Antibody variants against a cyanobacterial CopG family transcriptional regulator

Target, a CopG family regulator from Cyanobacteriota: MNDNQEIKITLSVGEVNQILDALGNLSYRQVYQLIGKIQRQAEDQLQPPANSHSIHPETKTVSE

Starting antibody Fv: VH: QVQLVQSGAEVKKPGASVKVSCKASGYSLTSYIVHWVRQAPGQGLEWMGRIYTTGSHIKYAPRLQDRVTMTRDTSTSTVYMELSSLRSEDTAVYYCARNEYLEVMAYWGQGTTVTVSS VL: DVVMTQSPLSLPVTLGQPASISCKSSQSLVDSDGNNLLHWFQQRPGQSPRRLIYKASNRSSGVPDRFSGSGSGTDFTLKISRVEAEDVGVYYCMQSYESPFTFGQGTRLEIK

Here is the predicted structure of the unmutated complex.
Amino acid sequence: MNDNQEIKITLSVGEVNQILDALGNLSYRQVYQLIGKIQRQAEDQLQPPANSHSIHPETKTVSE
Amino acid sequence: QVQLVQSGAEVKKPGASVKVSCKASGYSLTSYIVHWVRQAPGQGLEWMGRIYTTGSHIKYAPRLQDRVTMTRDTSTSTVYMELSSLRSEDTAVYYCARNEYLEVMAYWGQGTTVTVSS
Amino acid sequence: DVVMTQSPLSLPVTLGQPASISCKSSQSLVDSDGNNLLHWFQQRPGQSPRRLIYKASNRSSGVPDRFSGSGSGTDFTLKISRVEAEDVGVYYCMQSYESPFTFGQGTRLEIK
């Protein structure tokens, strides 16, 4: 139950990459979702200045 | 849009080595998984292994692990695949392919033809 | 290694007609969260492979909606609802459940 509570943590790019490197020791099927989640959240915050819309790789929900 | 640009075609003799590069266009500060996949003439696809663009972890296909080495240069956003002790059966097009989050092999390089002949 | 078996290996199709490609794995590809770690790629003549479908049924960005994937466990299908001339090529399934990742033999789609 408490394992599903979401939290926010502030990490540097270097710390994110250290975590991704450590996860590489585990089998792909065990960690691929966590790796993808970390990458997406990190890259979303590192995007160059956005146009007039909020840009998120997987959350473009507004039709033109 | 991410593009993967690979080094040019190579002709090698049996027993030599070849090193193929794969450079990502576009800028990413986080580590990504890059796969290497080869295709012999008229044949299907064979996974050779994967490497993270930073860090130390590499996974090789067991059939090739004694002959393949994957490396990276983070300063140039480039990964490398080196295959040693080449045989004629290693004649193939060699592709790099990068994951995008949950999407395995979302982006593919243009391929590098390696020909091994005496 | 997980063996991936495609059928048919050659698929001649009349333009505008549907096409269906089967992929069977030697073991279940379902992970602990219920995801099928099975993916489909298209390779047009002279080109690099392109991912069409990931995790059995999710269409990649930019892939026309005439392409769909279905199946679970060991039996998977790629369907093209109305074949167009640009669909000519070889189609591969691939599993990412267990290393080494493995591909099917390929299905060559041709317009007759």

The site was a largely helical surface running from Val13 to Leu46 of the target. Antibody residues carry the prefix H: or L: and are numbered sequentially along each chain, while target residues have no prefix. CDR-H1 lay against Asn17, Gln39 and Glu43, CDR-H2 covered Asp21 and Gly24, and CDR-H3 reached from Tyr28 to Glu43. The light chain gathered around Tyr28, Arg29, Tyr32 and Gln33. All structures and outcomes here came from prediction, with no affinity measured.

The first variant carried H:p.Gly55Arg, and its predicted binding was weaker than that of the parent sequence, meaning the best design so far. This CDR-H2 glycine had only grazed Asp21. An arginine might have paired with that carboxylate, but the variant could not be placed reliably, so the cause remained unclear.

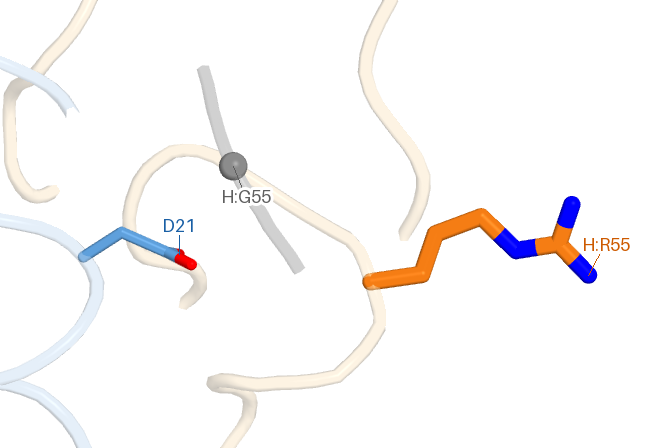
H:p.Gly55Arg near Asp21, overlaid on the parent pose, with the old residue in gray, the new in orange and the target's in blue. The close-ups each come from a single predicted structure, whose polar contacts are dashed; the description keeps to bonds found in a majority of the models.

With L:p.Ser96Phe/L:p.Tyr97Gln, computed binding went down sharply. In CDR-L3, L:Ser96 had rested against Tyr28, while L:Tyr97 lay along Arg29 and hydrogen-bonded to it through its own backbone. No dependable pose emerged. Crowding by the phenylalanine and loss of the ring beside Arg29 were both plausible causes.

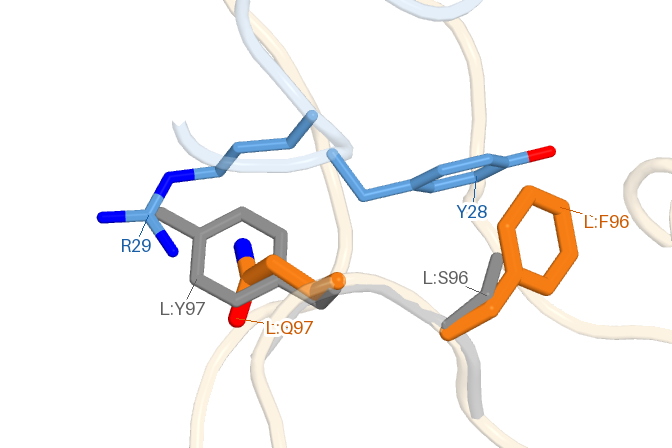
L:p.Ser96Phe/L:p.Tyr97Gln beside Tyr28 and Arg29, overlaid on the parent pose.

Predicted binding was reduced by L:p.Asp31Ser/L:p.Phe101Tyr. The CDR-L1 aspartate had hydrogen-bonded to Tyr32, and the CDR-L3 phenylalanine had packed against Tyr28. One mutation removed a charged acceptor and the other added a hydroxyl to a packing ring, but the pose was uncertain and their effects could not be separated.

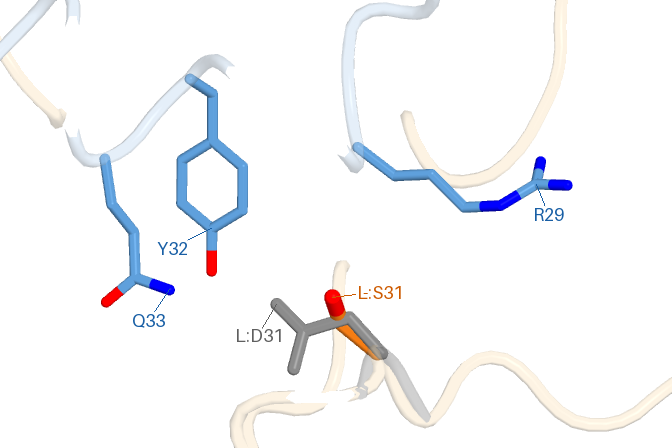
L:p.Asp31Ser with Arg29, Tyr32 and Gln33, superimposed on the parent pose.

In CDR-H3, H:p.Tyr101Ser was predicted to be harmful. The tyrosine had stretched along a target helix, over Gly36, Gln39, Arg40 and Glu43. Without a trustworthy pose, it was unclear whether the cost came from removing the ring or from introducing serine.

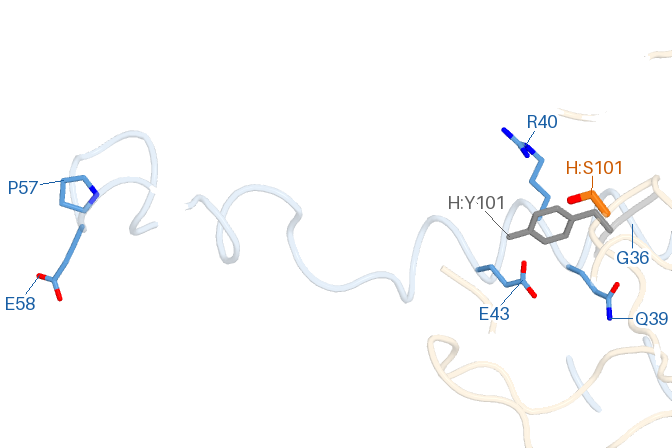
H:p.Tyr101Ser with Gly36, Gln39, Arg40 and Glu43.

H:p.Tyr52Glu gave weaker predicted binding. The CDR-H2 ring had covered Gly24, where the lack of a side chain lets a flat group approach the helix closely. The variant's placement was unresolved, but a carboxylate probably suited this patch poorly, especially with Asp21 nearby.

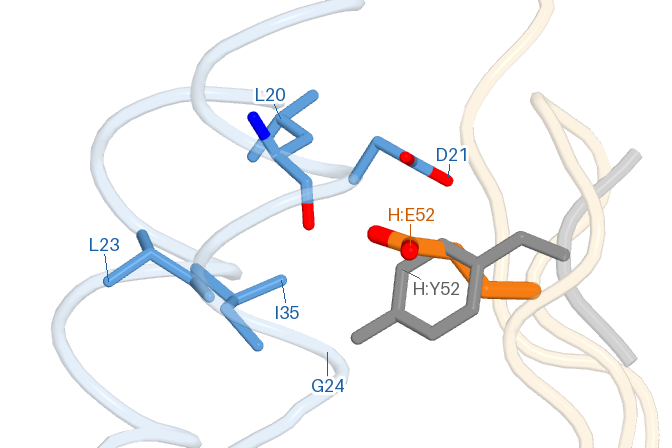
H:p.Tyr52Glu among Leu20, Asp21, Leu23, Gly24 and Ile35.

With H:p.His57Ser, predicted binding was greatly improved, and this variant became the parent sequence. The CDR-H2 histidine had touched Asp21, Gly24 and Asn25, hydrogen-bonding to Asn25 and the Asp21 backbone. Serine gave up Asn25 but stayed against the other two, bonding to Asp21 through its own backbone and also to the backbone of Gly24. Elsewhere, H:Tyr101 lost contact with Glu43. The smaller residue may have let CDR-H2 sit more comfortably on the helix.

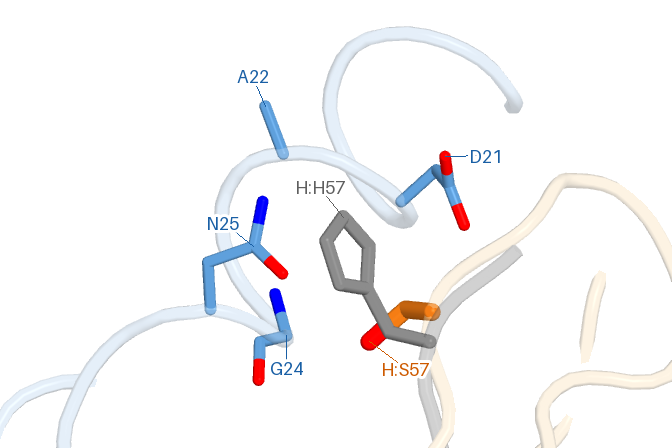
H:p.His57Ser beside Asp21, Ala22, Gly24 and Asn25.

On that background, computed binding went down with H:p.Ser28Asn. The CDR-H1 serine had hydrogen-bonded to Glu43, whereas asparagine found no lasting partner, and H:Thr30 came away from Gln39. Although an amide can also donate a hydrogen bond, the short hydroxyl apparently had the better geometry here.

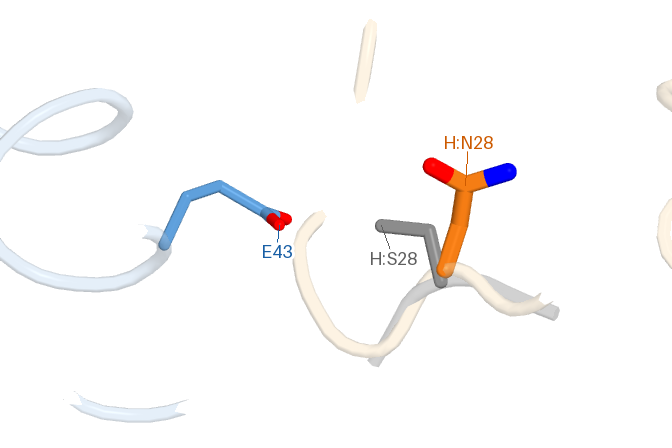
H:p.Ser28Asn near Glu43.

The pair H:p.Leu29Tyr/H:p.Tyr101Thr reduced predicted binding. H:Leu29 had touched Val13 and made a backbone hydrogen bond to Asn17. Its replacement instead bonded through its backbone to Glu43, lay against Leu46 and bonded to that residue's backbone. H:Thr101 traded packing against Gln39 and Arg40 for contact with Gly36 and a hydrogen bond to Arg40. H:Thr30 also lost Gln39 and gained a backbone bond to Glu43, suggesting that CDR-H1 had shifted, though neither mutation could be blamed alone.

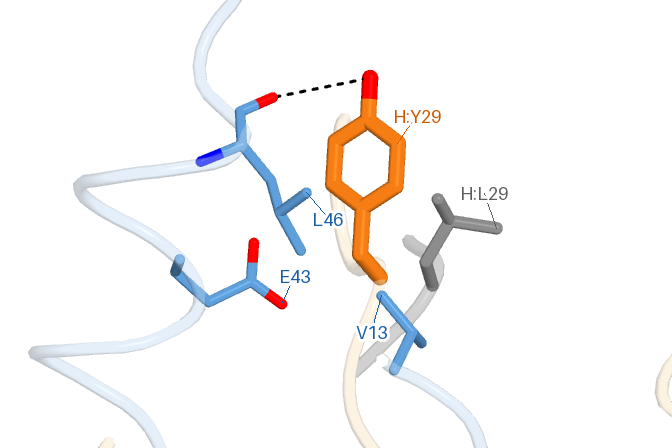
H:p.Leu29Tyr with Val13, Glu43 and Leu46.

Predicted binding was much weaker with H:p.Val104Ser. The CDR-H3 valine had scarcely reached Tyr28, whereas serine hydrogen-bonded to it, and both H:Thr30 and H:Tyr101 gained interactions with Glu43. These contacts did not explain the loss. Perhaps the branched, nonpolar valine supported the loop's own shape.

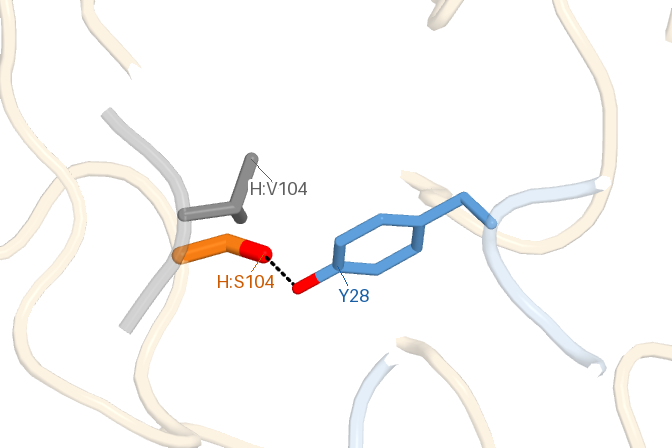
H:p.Val104Ser next to Tyr28.

H:p.Tyr101Ser, now made alongside the inherited H:Ser57, was predicted to be very harmful. Packing against Gln39 and Arg40 gave way to a hydrogen bond with the Gly36 backbone. A helical carbonyl usually has a partner already, so this bond may have poorly repaid the cost of taking the hydroxyl out of water.

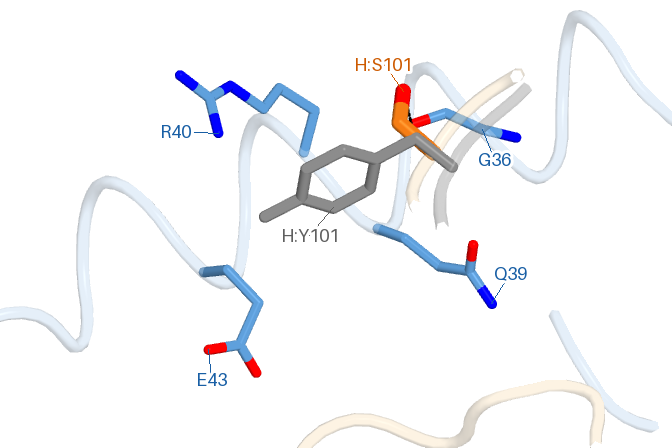
H:p.Tyr101Ser along the helix bearing Gly36, Gln39, Arg40 and Glu43.

Computed binding went down steeply with L:p.Ser96Asp. Aspartate kept the serine's contact with Tyr28 and added a hydrogen bond to it, while H:Tyr101 regained Glu43. The penalty was not evident from the contacts, but a larger, charged group may have been costly to bury beside the target ring.

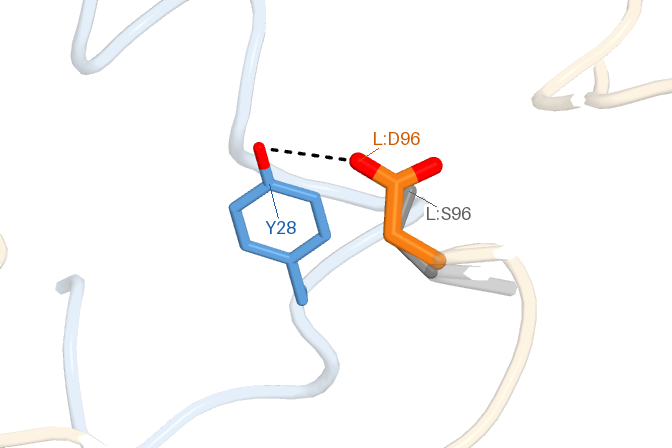
L:p.Ser96Asp against Tyr28.

For H:p.Ser28Arg/L:p.Phe101Leu, predicted binding was greatly reduced. Despite its complementary charge, arginine only brushed Glu43, where serine had made a hydrogen bond. Leucine failed to maintain the phenylalanine's contact with Tyr28. Meanwhile, H:Thr30 exchanged its Gln39 contact for a backbone bond to Glu43, and H:Ser31 picked up Leu20. Either mutation, or both, could have been responsible.

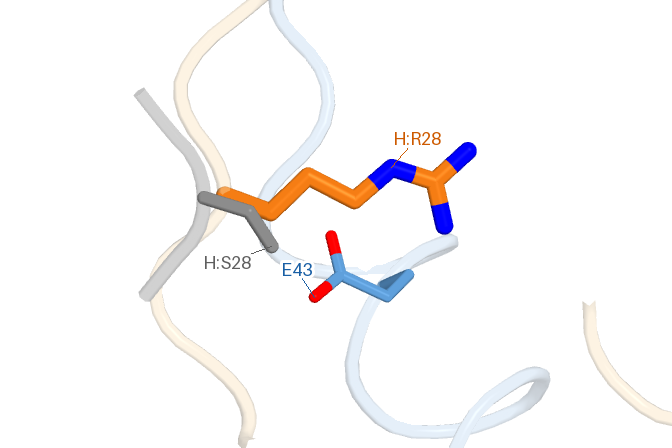
H:p.Ser28Arg beside Glu43.

H:p.Tyr52Lys/L:p.Asn35Ile made predicted binding far weaker. In the parent sequence, H:Tyr52 covered Leu20 and Gly24, and L:Asn35 hydrogen-bonded to Tyr32. The variant had no reliable pose. Lysine brought a charge to a nonpolar patch and isoleucine removed a polar partner for Tyr32, so both may have contributed.

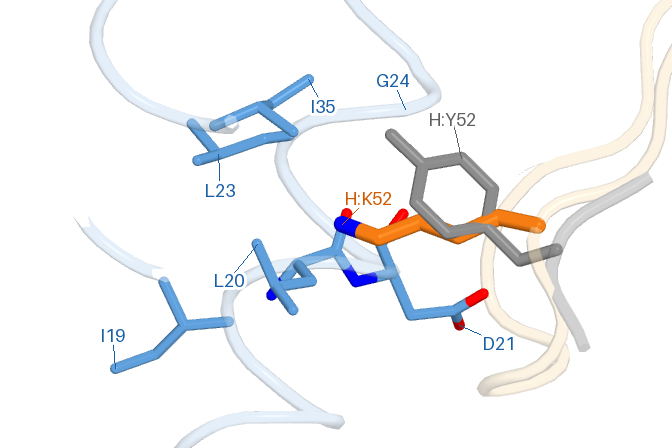
H:p.Tyr52Lys near Leu20, Asp21, Gly24 and Ile35, overlaid on the parent pose.

H:p.Thr30Ile made predicted binding stronger and joined H:Ser57 in the parent sequence. Threonine had contacted Gln39 and Glu43, hydrogen-bonding to the latter. Isoleucine surrendered that bond but kept both contacts and extended to Ala42 and Leu46. Covering this nonpolar stretch of helix was apparently worth more than the bond to Glu43, which had other partners in CDR-H1.

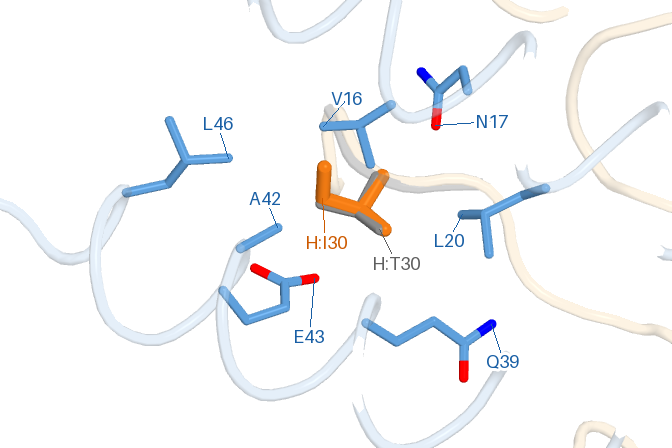
H:p.Thr30Ile with Gln39, Ala42, Glu43 and Leu46.

With H:p.Tyr52Phe/H:p.Leu102Asp, computed binding went up, and both mutations were carried forward. Phenylalanine covered Leu20 and Gly24 just as tyrosine had, so that packing needed no hydroxyl. In CDR-H3, aspartate retained the leucine's contact with Tyr32 but lost Gln33. The contacts offered no clear reason for the gain, and neither mutation was tested alone.

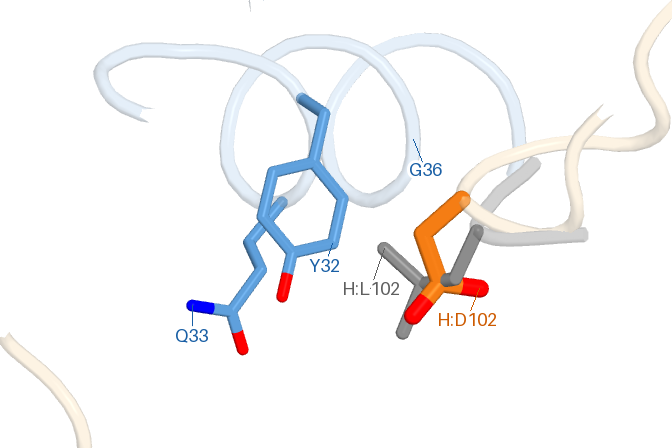
H:p.Leu102Asp near Tyr32, Gln33 and Gly36.

Predicted binding was essentially unchanged by H:p.Asp102Gln, and the parent sequence kept its aspartate. Both side chains leaned on Tyr32, which suggested that this position did not depend on a negative charge.

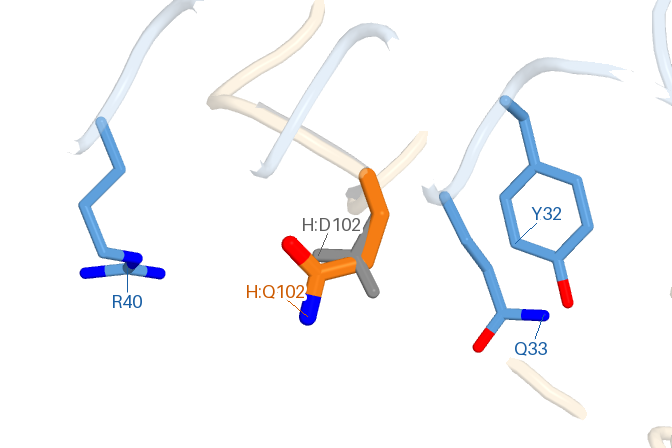
H:p.Asp102Gln with Tyr32, Gln33 and Arg40.

H:p.Tyr101Gly was predicted to be about harmless, though it was not retained. Tyrosine had lain across Gly36, Gln39 and Arg40, while glycine merely skimmed the first two. The ring was thus dispensable in this background, and lost packing alone seemed an inadequate explanation for the serine results. Glycine's backbone freedom, or the mutations acquired since, may have made the difference.

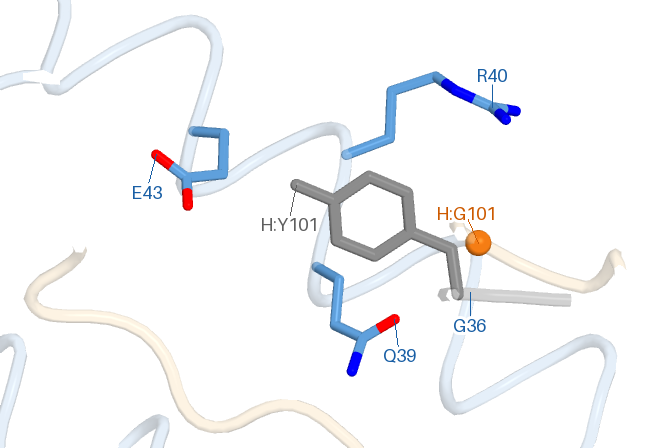
H:p.Tyr101Gly opposite Gly36, Gln39, Arg40 and Glu43.

The combination H:p.Ser31Gln/H:p.Tyr101Gln weakened predicted binding. H:Gln31 preserved its backbone bonds to Asn17 and Gln39, added a bond to the Asn17 backbone and packed against Asn17 and Leu20. H:Gln101 kept Gly36 and Arg40, left Gln39 and hydrogen-bonded to Glu43. However, H:Ser28 and H:Tyr32 both lost their bonds to Glu43, and H:Tyr32 also lost Gln39. Together, the glutamines seemed to disrupt a better network than they created.

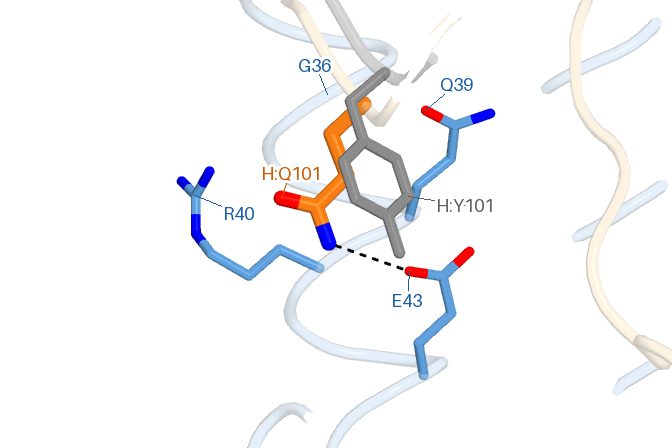
H:p.Tyr101Gln facing Gly36, Gln39, Arg40 and Glu43.

The best design overall carried H:p.Thr30Ile/H:p.Tyr52Phe/H:p.His57Ser/H:p.Leu102Asp. Its interface was modelled with confidence, and its predicted binding was much stronger than that of the starting Fv.

Final sequence: VH: QVQLVQSGAEVKKPGASVKVSCKASGYSLISYIVHWVRQAPGQGLEWMGRIFTTGSSIKYAPRLQDRVTMTRDTSTSTVYMELSSLRSEDTAVYYCARNEYDEVMAYWGQGTTVTVSS VL: DVVMTQSPLSLPVTLGQPASISCKSSQSLVDSDGNNLLHWFQQRPGQSPRRLIYKASNRSSGVPDRFSGSGSGTDFTLKISRVEAEDVGVYYCMQSYESPFTFGQGTRLEIK

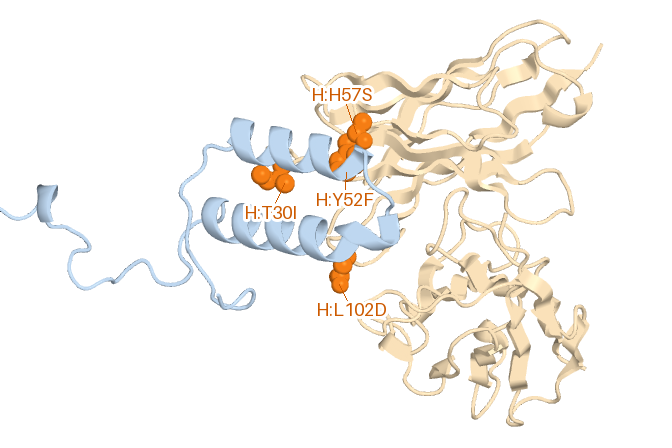
The whole final complex, with the target in pale blue, the antibody in pale orange and the side chains that differ from the start as orange spheres.

Against this target, the predictions favored a small serine at H:57 beside Asp21 and Gly24, an uncharged aromatic ring at H:52 over Leu20 and Gly24, and a nonpolar isoleucine at H:30 reaching Ala42 and Leu46. They also favored keeping the CDR-H1 hydrogen bonds, including those from H:Ser28 and H:Tyr32 to Glu43. Around Tyr28, the preferred arrangement was a small neutral residue at L:96, valine at H:104 and phenylalanine at L:101, with polar CDR-L1 side chains meeting Tyr32, although L:101 and CDR-L1 were altered only in double variants.

There was more latitude at H:102, which accepted aspartate or glutamine, and at H:101, where glycine matched tyrosine in the final background although serine fared poorly in earlier ones. The predictions argued against charge at H:52 or L:96, arginine at H:55, longer side chains at H:28 and extra polar partners for Tyr28, where new hydrogen bonds came with much weaker computed binding.